Side-chain changes in a minibinder against YbeY

The binder covered a face of the bacterial endoribonuclease YbeY made of several strands, their adjoining loops and a flanking helix. This surface mixed hydrophobic and aromatic side chains with acidic ones, and the 93-residue binder met it with its third and fourth helices. All structures were computer models, and all effects on binding were predicted from them rather than measured.

Target sequence: MLSISVVNLNLNLDKKINILYEKIKEKRELDGKEVNGDISIIFVDKDHMNKLNLEYRNHDKPTDVLTFVLNKDTFEGEIYICTSACNEEDLEKWTLNRVIHGFLHMDDCHHSTEEETVINEKRHNALFREIS

Starting binder: GLEELERILDRIFDDGLSALESGEFDSAVAVYYFDRLADLARELDARGLAKSVASAVLLVQNASSFKDARRFFRFSLNRIYRSFRRLFRRRRR

Predicted complex (target, then binder):
Amino acid sequence: MLSISVVNLNLNLDKKINILYEKIKEKRELDGKEVNGDISIIFVDKDHMNKLNLEYRNHDKPTDVLTFVLNKDTFEGEIYICTSACNEEDLEKWTLNRVIHGFLHMDDCHHSTEEETVINEKRHNALFREIS
Amino acid sequence: GLEELERILDRIFDDGLSALESGEFDSAVAVYYFDRLADLARELDARGLAKSVASAVLLVQNASSFKDARRFFRFSLNRIYRSFRRLFRRRRR
């Protein structure tokens, strides 16, 4: 189940984020993986993001997105996005790319090898095309 | 045991929703219910849930308005309740 906490930036984001979520669930089901967990997307300002980083003592770069995996086997966790960190003119595109990044991190997409990095970038680009 | 802890979860959730709708809600009330959920998460040795509850406290405490605090509380209470319910189901297997 997908939940989105704040909507002040999201004239069409909920629909596009649901499309991304459903595409990843579909791939997980084809791979025989569980999809019963909840993913929450939570938009926060810079002060909240800084406090979250301190509380978790977790340093994920960049500080514009924080992904907390509660249970990767069930696709369960939280994705915190700081939209005030956006340095681009297209806030929607910038935000959706961070959502995709968070979803892929939740789906246990790693890029510790050159091959894994290429696969991860390919998945990211394909997901973004689904909502373009 | 586990059944007693699950009844405690359901009580906290129901009482929290009732407080939200009663007109007695404020951030201190929200923190009270989240503190009880944090205690439950620790009793279950569920570190991930405990961190999720701590995050919810930060959201409510830093809300810029009473209306946002209510939205964060309702959102987080429901999310955390579902996560506890999944945890209880896993441990009964």

Every change was made in the binder, and each variant was compared with the parent sequence, meaning the best design up to that point.

Variant 1. R71A shortened an arginine in the fourth helix that only grazed target V7. The change appeared to improve predicted binding and was carried forward. The alanine also just brushed V7, so the contacts did not explain the gain.

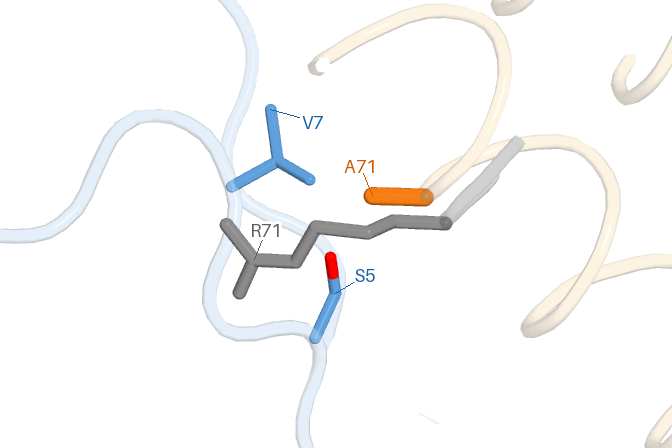
R71A near target S5 and V7, with the old side chain in gray, the new one in orange and the target's residues in blue. These views use one predicted model apiece and draw its polar contacts as dashes; a bond that most other predictions lack is treated as absent in the text.

Variant 2. N62R replaced an asparagine in the third helix that lay against target H48 and K51, with a backbone hydrogen bond to H48 and another hydrogen bond to K51. With this change, the binder was predicted to bind worse. No reliable bound arrangement emerged. Arginine may have been too long for the site, and its positive charge would have sat beside the target's lysine.

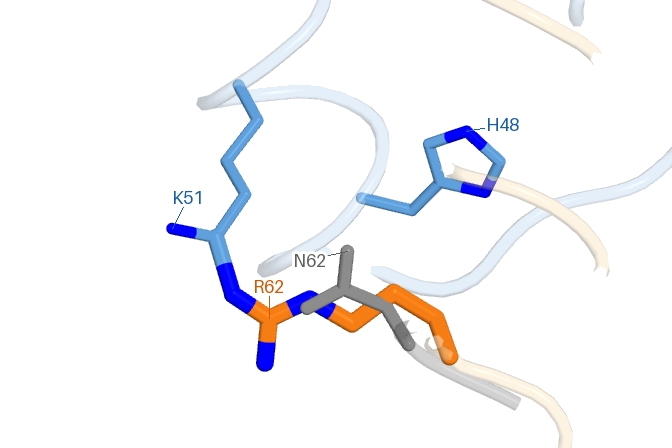
N62R with target H48 and K51.

Variant 3. R79P removed a fourth-helix arginine that formed a salt bridge with target E78. Binding was expected to fall far below that of the parent sequence. The model could not place this variant with confidence. Loss of the charge pair was a plausible cause, and proline, which lacks a backbone amide hydrogen, may also have strained the helix.

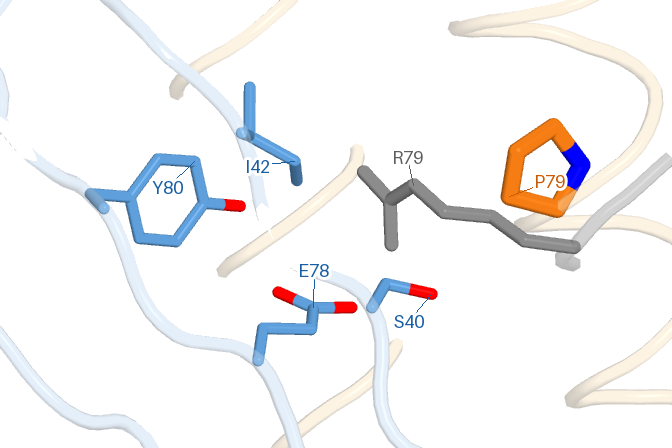
R79P laid onto the parent's pose, with target S40, I42, E78 and Y80.

Variant 4. S55R and R79P were made together. In the third helix, S55 had hydrogen-bonded to target Y80, while R79 had paired with target E78. What followed was a large predicted enhancement, and both changes entered the parent sequence. R55 lay against target L52, Y56, F68 and Y80 and took over the salt bridge to E78, while P79 rested on target D38. Binder L58 gained contact with target L52, and binder R82 packed against D38 but lost target M1 and S3. Since R79P alone had fared so poorly, the gain probably came from R55, whose long side chain could cover aromatic rings and still deliver a charge to E78. Nothing showed that the proline itself helped.

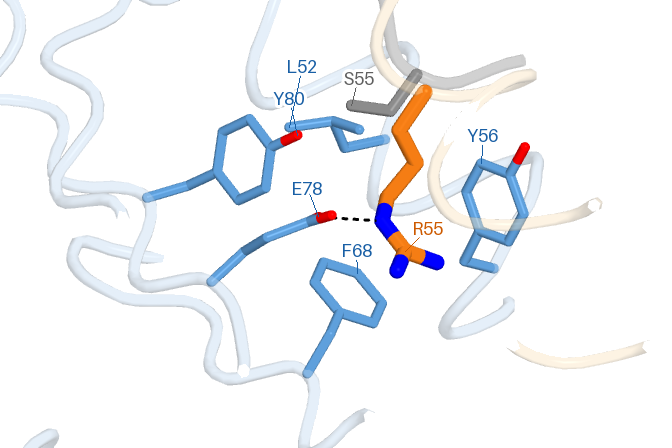
S55R with target L52, Y56, F68, E78 and Y80.

Variant 5. D68K and R82G both altered the fourth helix, where D68 had lightly touched target V7 and R82 had packed and formed a salt bridge with target D38. The pair was classed as strongly reducing predicted affinity. Its position on the target was uncertain. Glycine erased a charge pair and tends to destabilize helices, but its effect could not be separated from the charge reversal at 68.

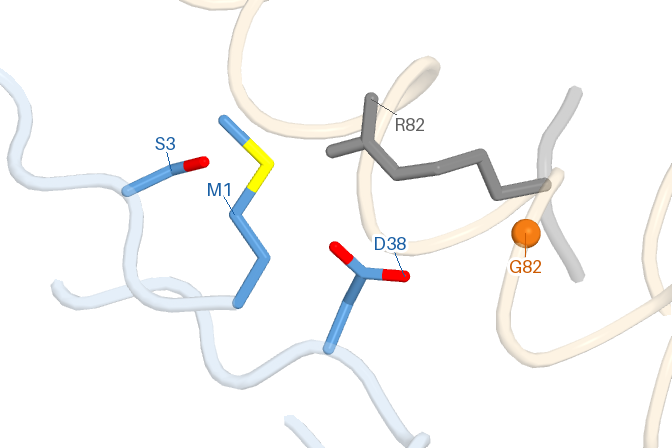
R82G laid onto the parent's pose, with target M1, S3 and D38.

Variant 6. K67E reversed the charge of a fourth-helix residue that had no lasting contact with the target. Introducing it gave tighter predicted binding, and it was kept. The glutamate made no lasting contact either, and binder K51 stopped packing against target Y56. The contacts offered no reason for the improvement.

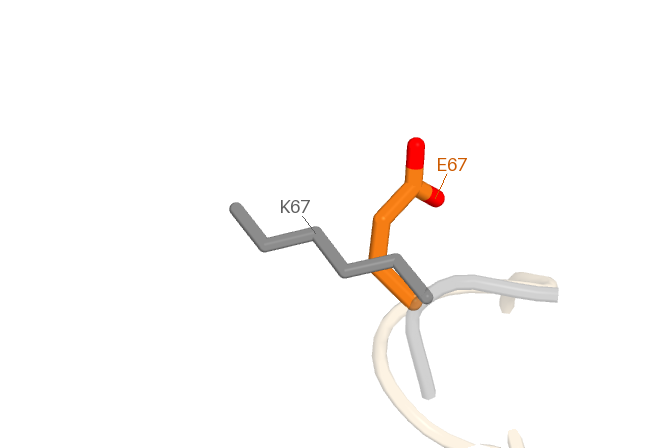
K67E, with no target residue near enough to be drawn.

Variant 7. I80R put a charge in place of a fourth-helix isoleucine that made no consistent contact with the target. It appeared to impair predicted binding severely. No dependable model of the complex was obtained. The isoleucine may have supported the binder's own fold, though the interface contacts could not establish this.

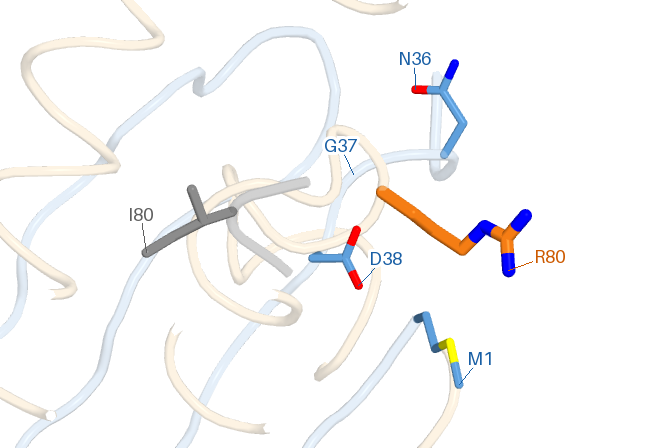
I80R laid onto the parent's pose, with target M1, N36, G37 and D38.

Variant 8. A54E and F75K were combined. A54, in the third helix, had only skimmed target Y56, whereas F75, in the fourth, had spread across target S3, I4, S5, S40 and I42. With both changes made, the binder was predicted to bind far worse. E54 still skimmed Y56, and K75 traded the ring's broad packing for a hydrogen bond to the backbone of I4. Binder L58 and D68 also lost their packing on target H48 and V7, respectively. The missing ring was the likelier cause, although this variant did not isolate it.

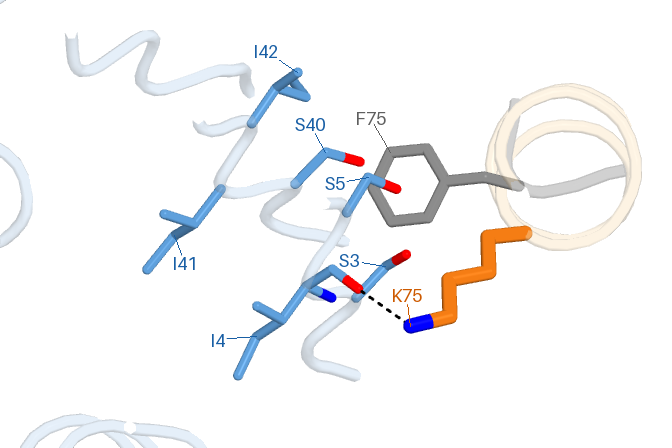
F75K with target S3, I4, S5, S40, I41 and I42.

Variant 9. L59M exchanged a third-helix leucine that nestled against target I42, H48 and Y80. Binding was expected to stay about level, so the parent sequence was retained. Methionine kept H48 and Y80, reached target V44 instead of I42, and made a backbone hydrogen bond with H48. Binder F72 shifted from target V7 to I42, among other rearrangements. A flexible hydrophobic side chain of similar size seemed to fill the site about as well as leucine.

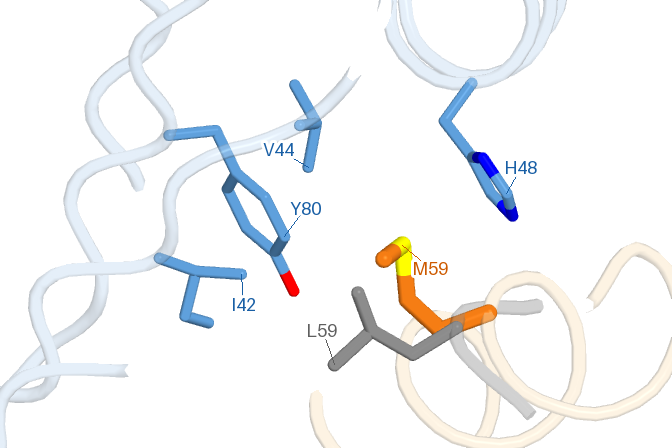
L59M with target I42, V44, H48 and Y80.

Variant 10. The binder was changed by L59E, at the same leucine beside target I42, H48 and Y80. The predicted result was a large impairment. The variant found no well-defined position on the target. Glutamate is close to leucine in size, so the likely problem was the cost of stripping water from a carboxylate in a largely hydrophobic site.

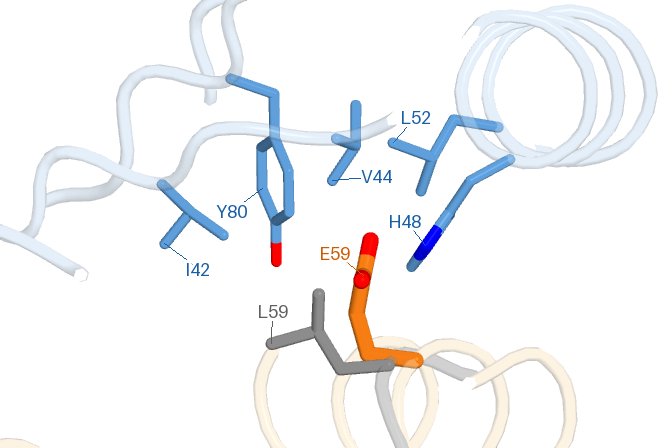
L59E laid onto the parent's pose, with target I42, V44, H48, L52 and Y80.

Variant 11. R90D reversed a charge near the end of the fourth helix. This arginine had paired with target E76 in the starting design, but by now made only glancing contact with target N71. The change was classed as roughly neutral for predicted affinity and was not kept. The aspartate had no stable partner on the target, which suggested that this position had become peripheral.

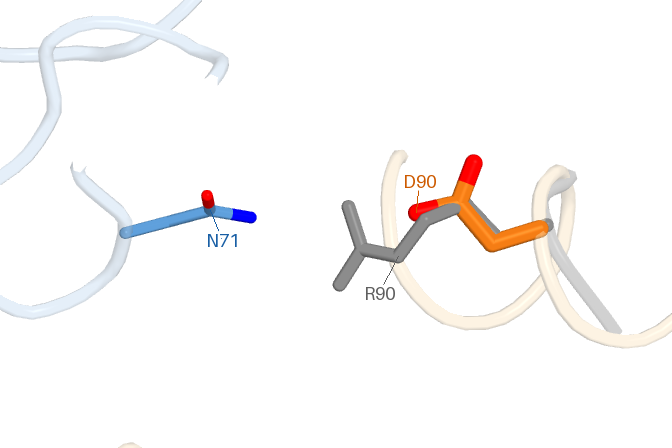
R90D with target N71.

Variant 12. K51F replaced the binder's own K51, a third-helix residue that now scarcely reached target Y56. Introducing it left predicted binding about steady, and the parent sequence stood. The phenylalanine scarcely reached Y56 either. Binder N62 gained a hydrogen bond to target D45 and lost its packing on target K51, while binder R82 lost its packing on target D38. The new ring probably lay too far out to bury useful surface.

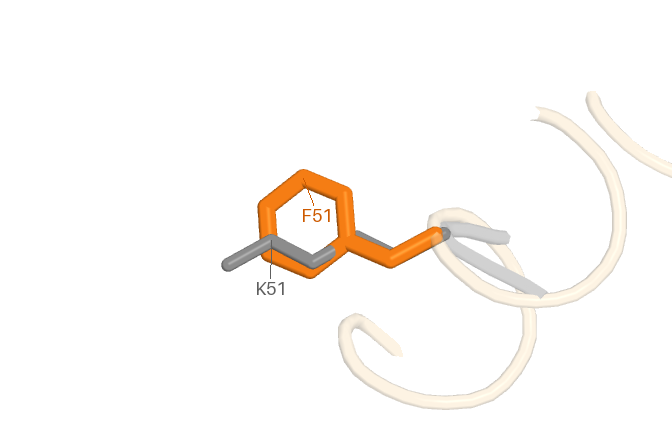
Binder change K51F, with no target residue close enough to be shown.

Variant 13. L59T and F75S put small polar residues in both contacting helices. L59 had touched target I42, H48 and Y80, and F75 had covered target S3, I4, S5, S40 and I42. Together the changes appeared to weaken predicted binding greatly. The complex could not be modelled reliably. Both removed hydrophobic bulk from around I42, a likely source of the loss, but their separate shares were unknown.

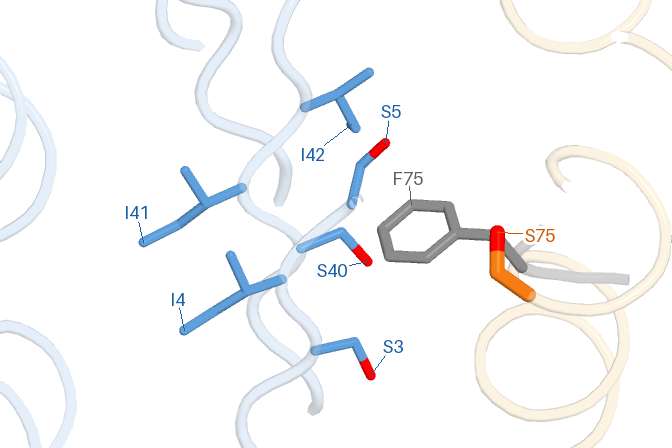
F75S laid onto the parent's pose, with target S3, I4, S5, S40, I41 and I42.

Variant 14. R82Q neutralized the arginine that lay against target D38 and formed a salt bridge with it. With glutamine there, the binder was predicted to bind much worse. Q82 rested on target M1 instead, and binder P79 also lost contact with D38. A long polar side chain was apparently not enough without the positive charge. This suggested that losing R82 could have accounted for much of the drop in variant 5.

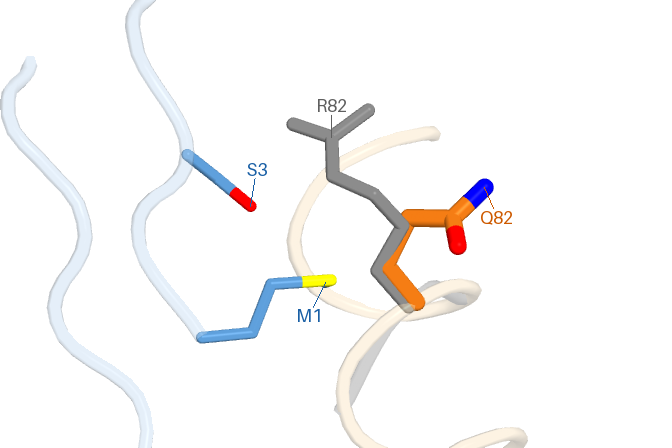
R82Q with target M1 and S3, the parent binder laid onto the new pose.

Variant 15. R86E reversed the charge one helical turn further on. R86 had formed salt bridges with target D38 and E76, lain against target G37 and hydrogen-bonded to the backbone of target N36. Binding was expected to decrease relative to the parent sequence. The glutamate kept none of these contacts and sat near the like charge of target E34. Binder P79 lost target D38, while binder R82 gained target M1. Attraction to this acidic patch had probably given way to repulsion.

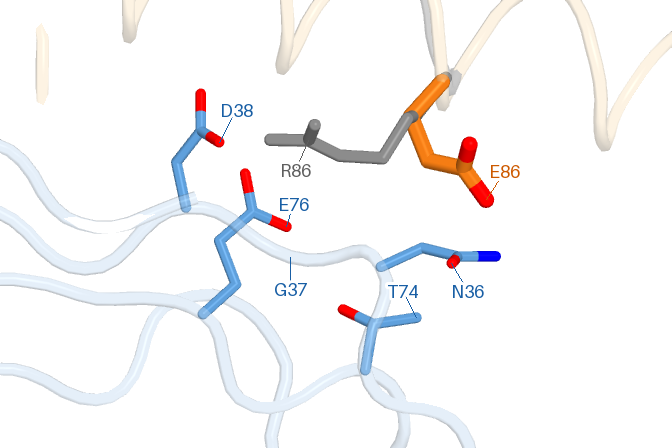
R86E with target N36, G37, D38, T74 and E76.

Variant 16. F75A, made alone, removed the ring that covered target S3, I4, S5, S40 and I42. A large loss of predicted binding followed. Alanine reached only S5, and binder L58, L59 and P79 lost their packing on target H48, I42 and D38, respectively. The ring thus seemed both to cover the strands and to seat the neighbouring contacts. Its loss would also fit the outcomes with lysine and serine in variants 8 and 13.

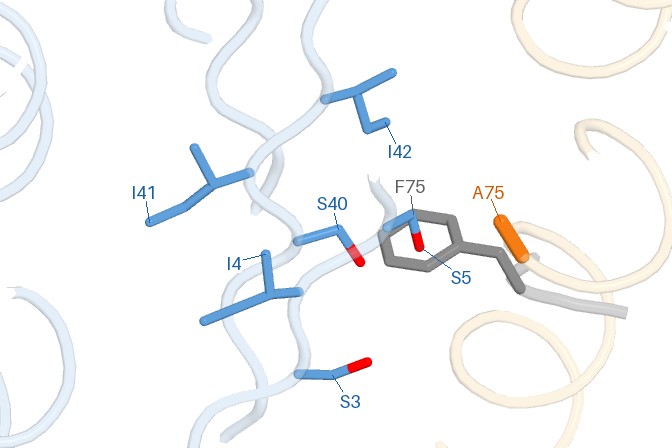
F75A with target S3, I4, S5, S40, I41 and I42.

Variant 17. A54S and D68E were paired. A54 had lain just within reach of target Y56, and D68 had packed against target V7. The variant was classed as essentially neutral for predicted affinity and was not carried forward. S54 and E68 made the same contacts as the residues they replaced, probably because both changes were conservative and at the rim of the interface.

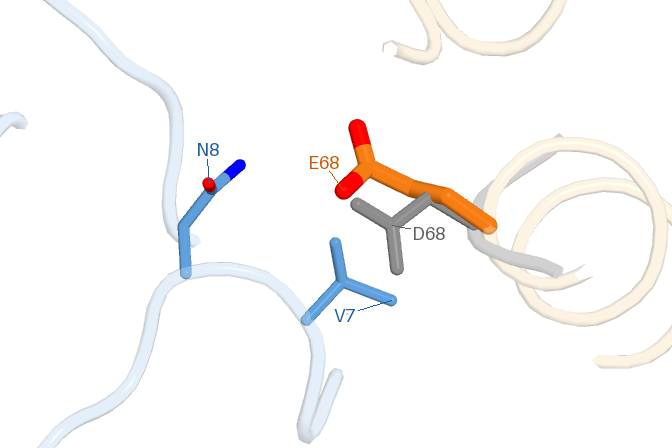
D68E with target V7 and N8.

Variant 18. N62F replaced the asparagine that sat against target H48 and K51 and hydrogen-bonded to that lysine. Introducing it gave far looser predicted binding. The model did not settle on a trustworthy complex. Like arginine in variant 2, phenylalanine is larger than asparagine and cannot accept its hydrogen bond from lysine, so the site seemed to need a compact acceptor.

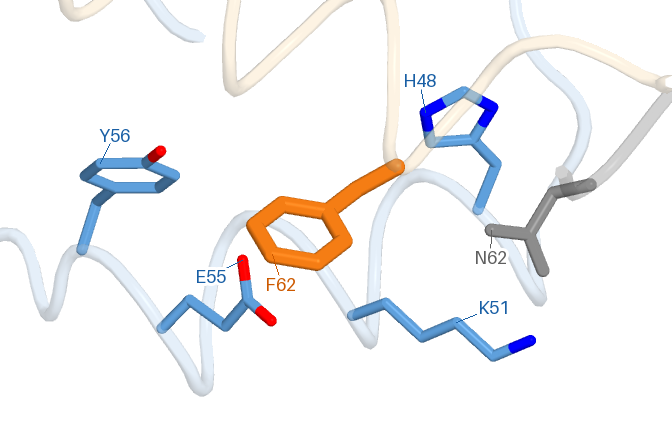
N62F laid onto the parent's pose, with target H48, K51, E55 and Y56.

Variant 19. L59I and R82I were made together. L59 had packed against target I42, H48 and Y80, and R82 had been paired with target D38. The combination appeared to impair predicted binding heavily. How the variant would sit on the target was left unclear. Given variant 14, losing the charge at 82 may have been sufficient, so the result did not show whether isoleucine could fit at 59.

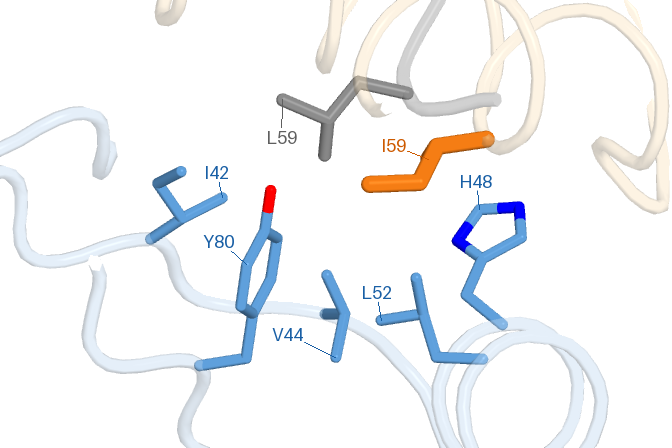
L59I laid onto the parent's pose, with target I42, V44, H48, L52 and Y80.

The best design overall was variant 6, which carried S55R, K67E, R71A and R79P. It was predicted to bind far better than the starting binder, and its interface was modelled with confidence.

Final binder: GLEELERILDRIFDDGLSALESGEFDSAVAVYYFDRLADLARELDARGLAKSVARAVLLVQNASSFEDARAFFRFSLNPIYRSFRRLFRRRRR

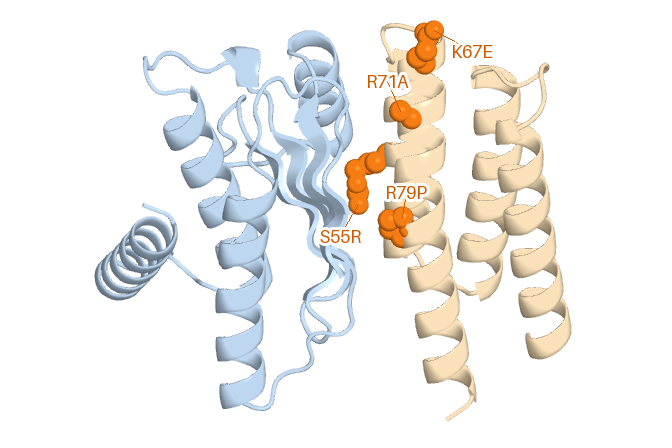
The whole final complex, with the target in pale blue, the binder in pale orange and the side chains that differ from the start as orange spheres.

Against this target, the predictions favored a hydrophobic centre flanked by positive charges. In the binder's third helix, they favored arginine at 55, covering target L52, Y56, F68 and Y80 while pairing with E78. They also favored leucine or methionine at 59, against target H48 and Y80, and the compact asparagine at 62, beside target K51. In the fourth helix, they favored phenylalanine at 75, lying across the target's strands from S3 to I42, and arginines at 82 and 86 for the acidic patch of target D38 and E76. Binder S52, L58, F72 and S83 also contacted the target but were never varied. Binder positions 51, 54, 68 and 90 tolerated some changes, and E67 and A71 were favored for reasons the contacts did not reveal.

The predictions argued against an acid at binder position 59 or 86, bulky residues at 62, arginine at 80, and loss of the ring at 75 or the charge at 82. Proline at 79 fared well only alongside R55, which suggested that a binder should not leave target E78 without a positive partner.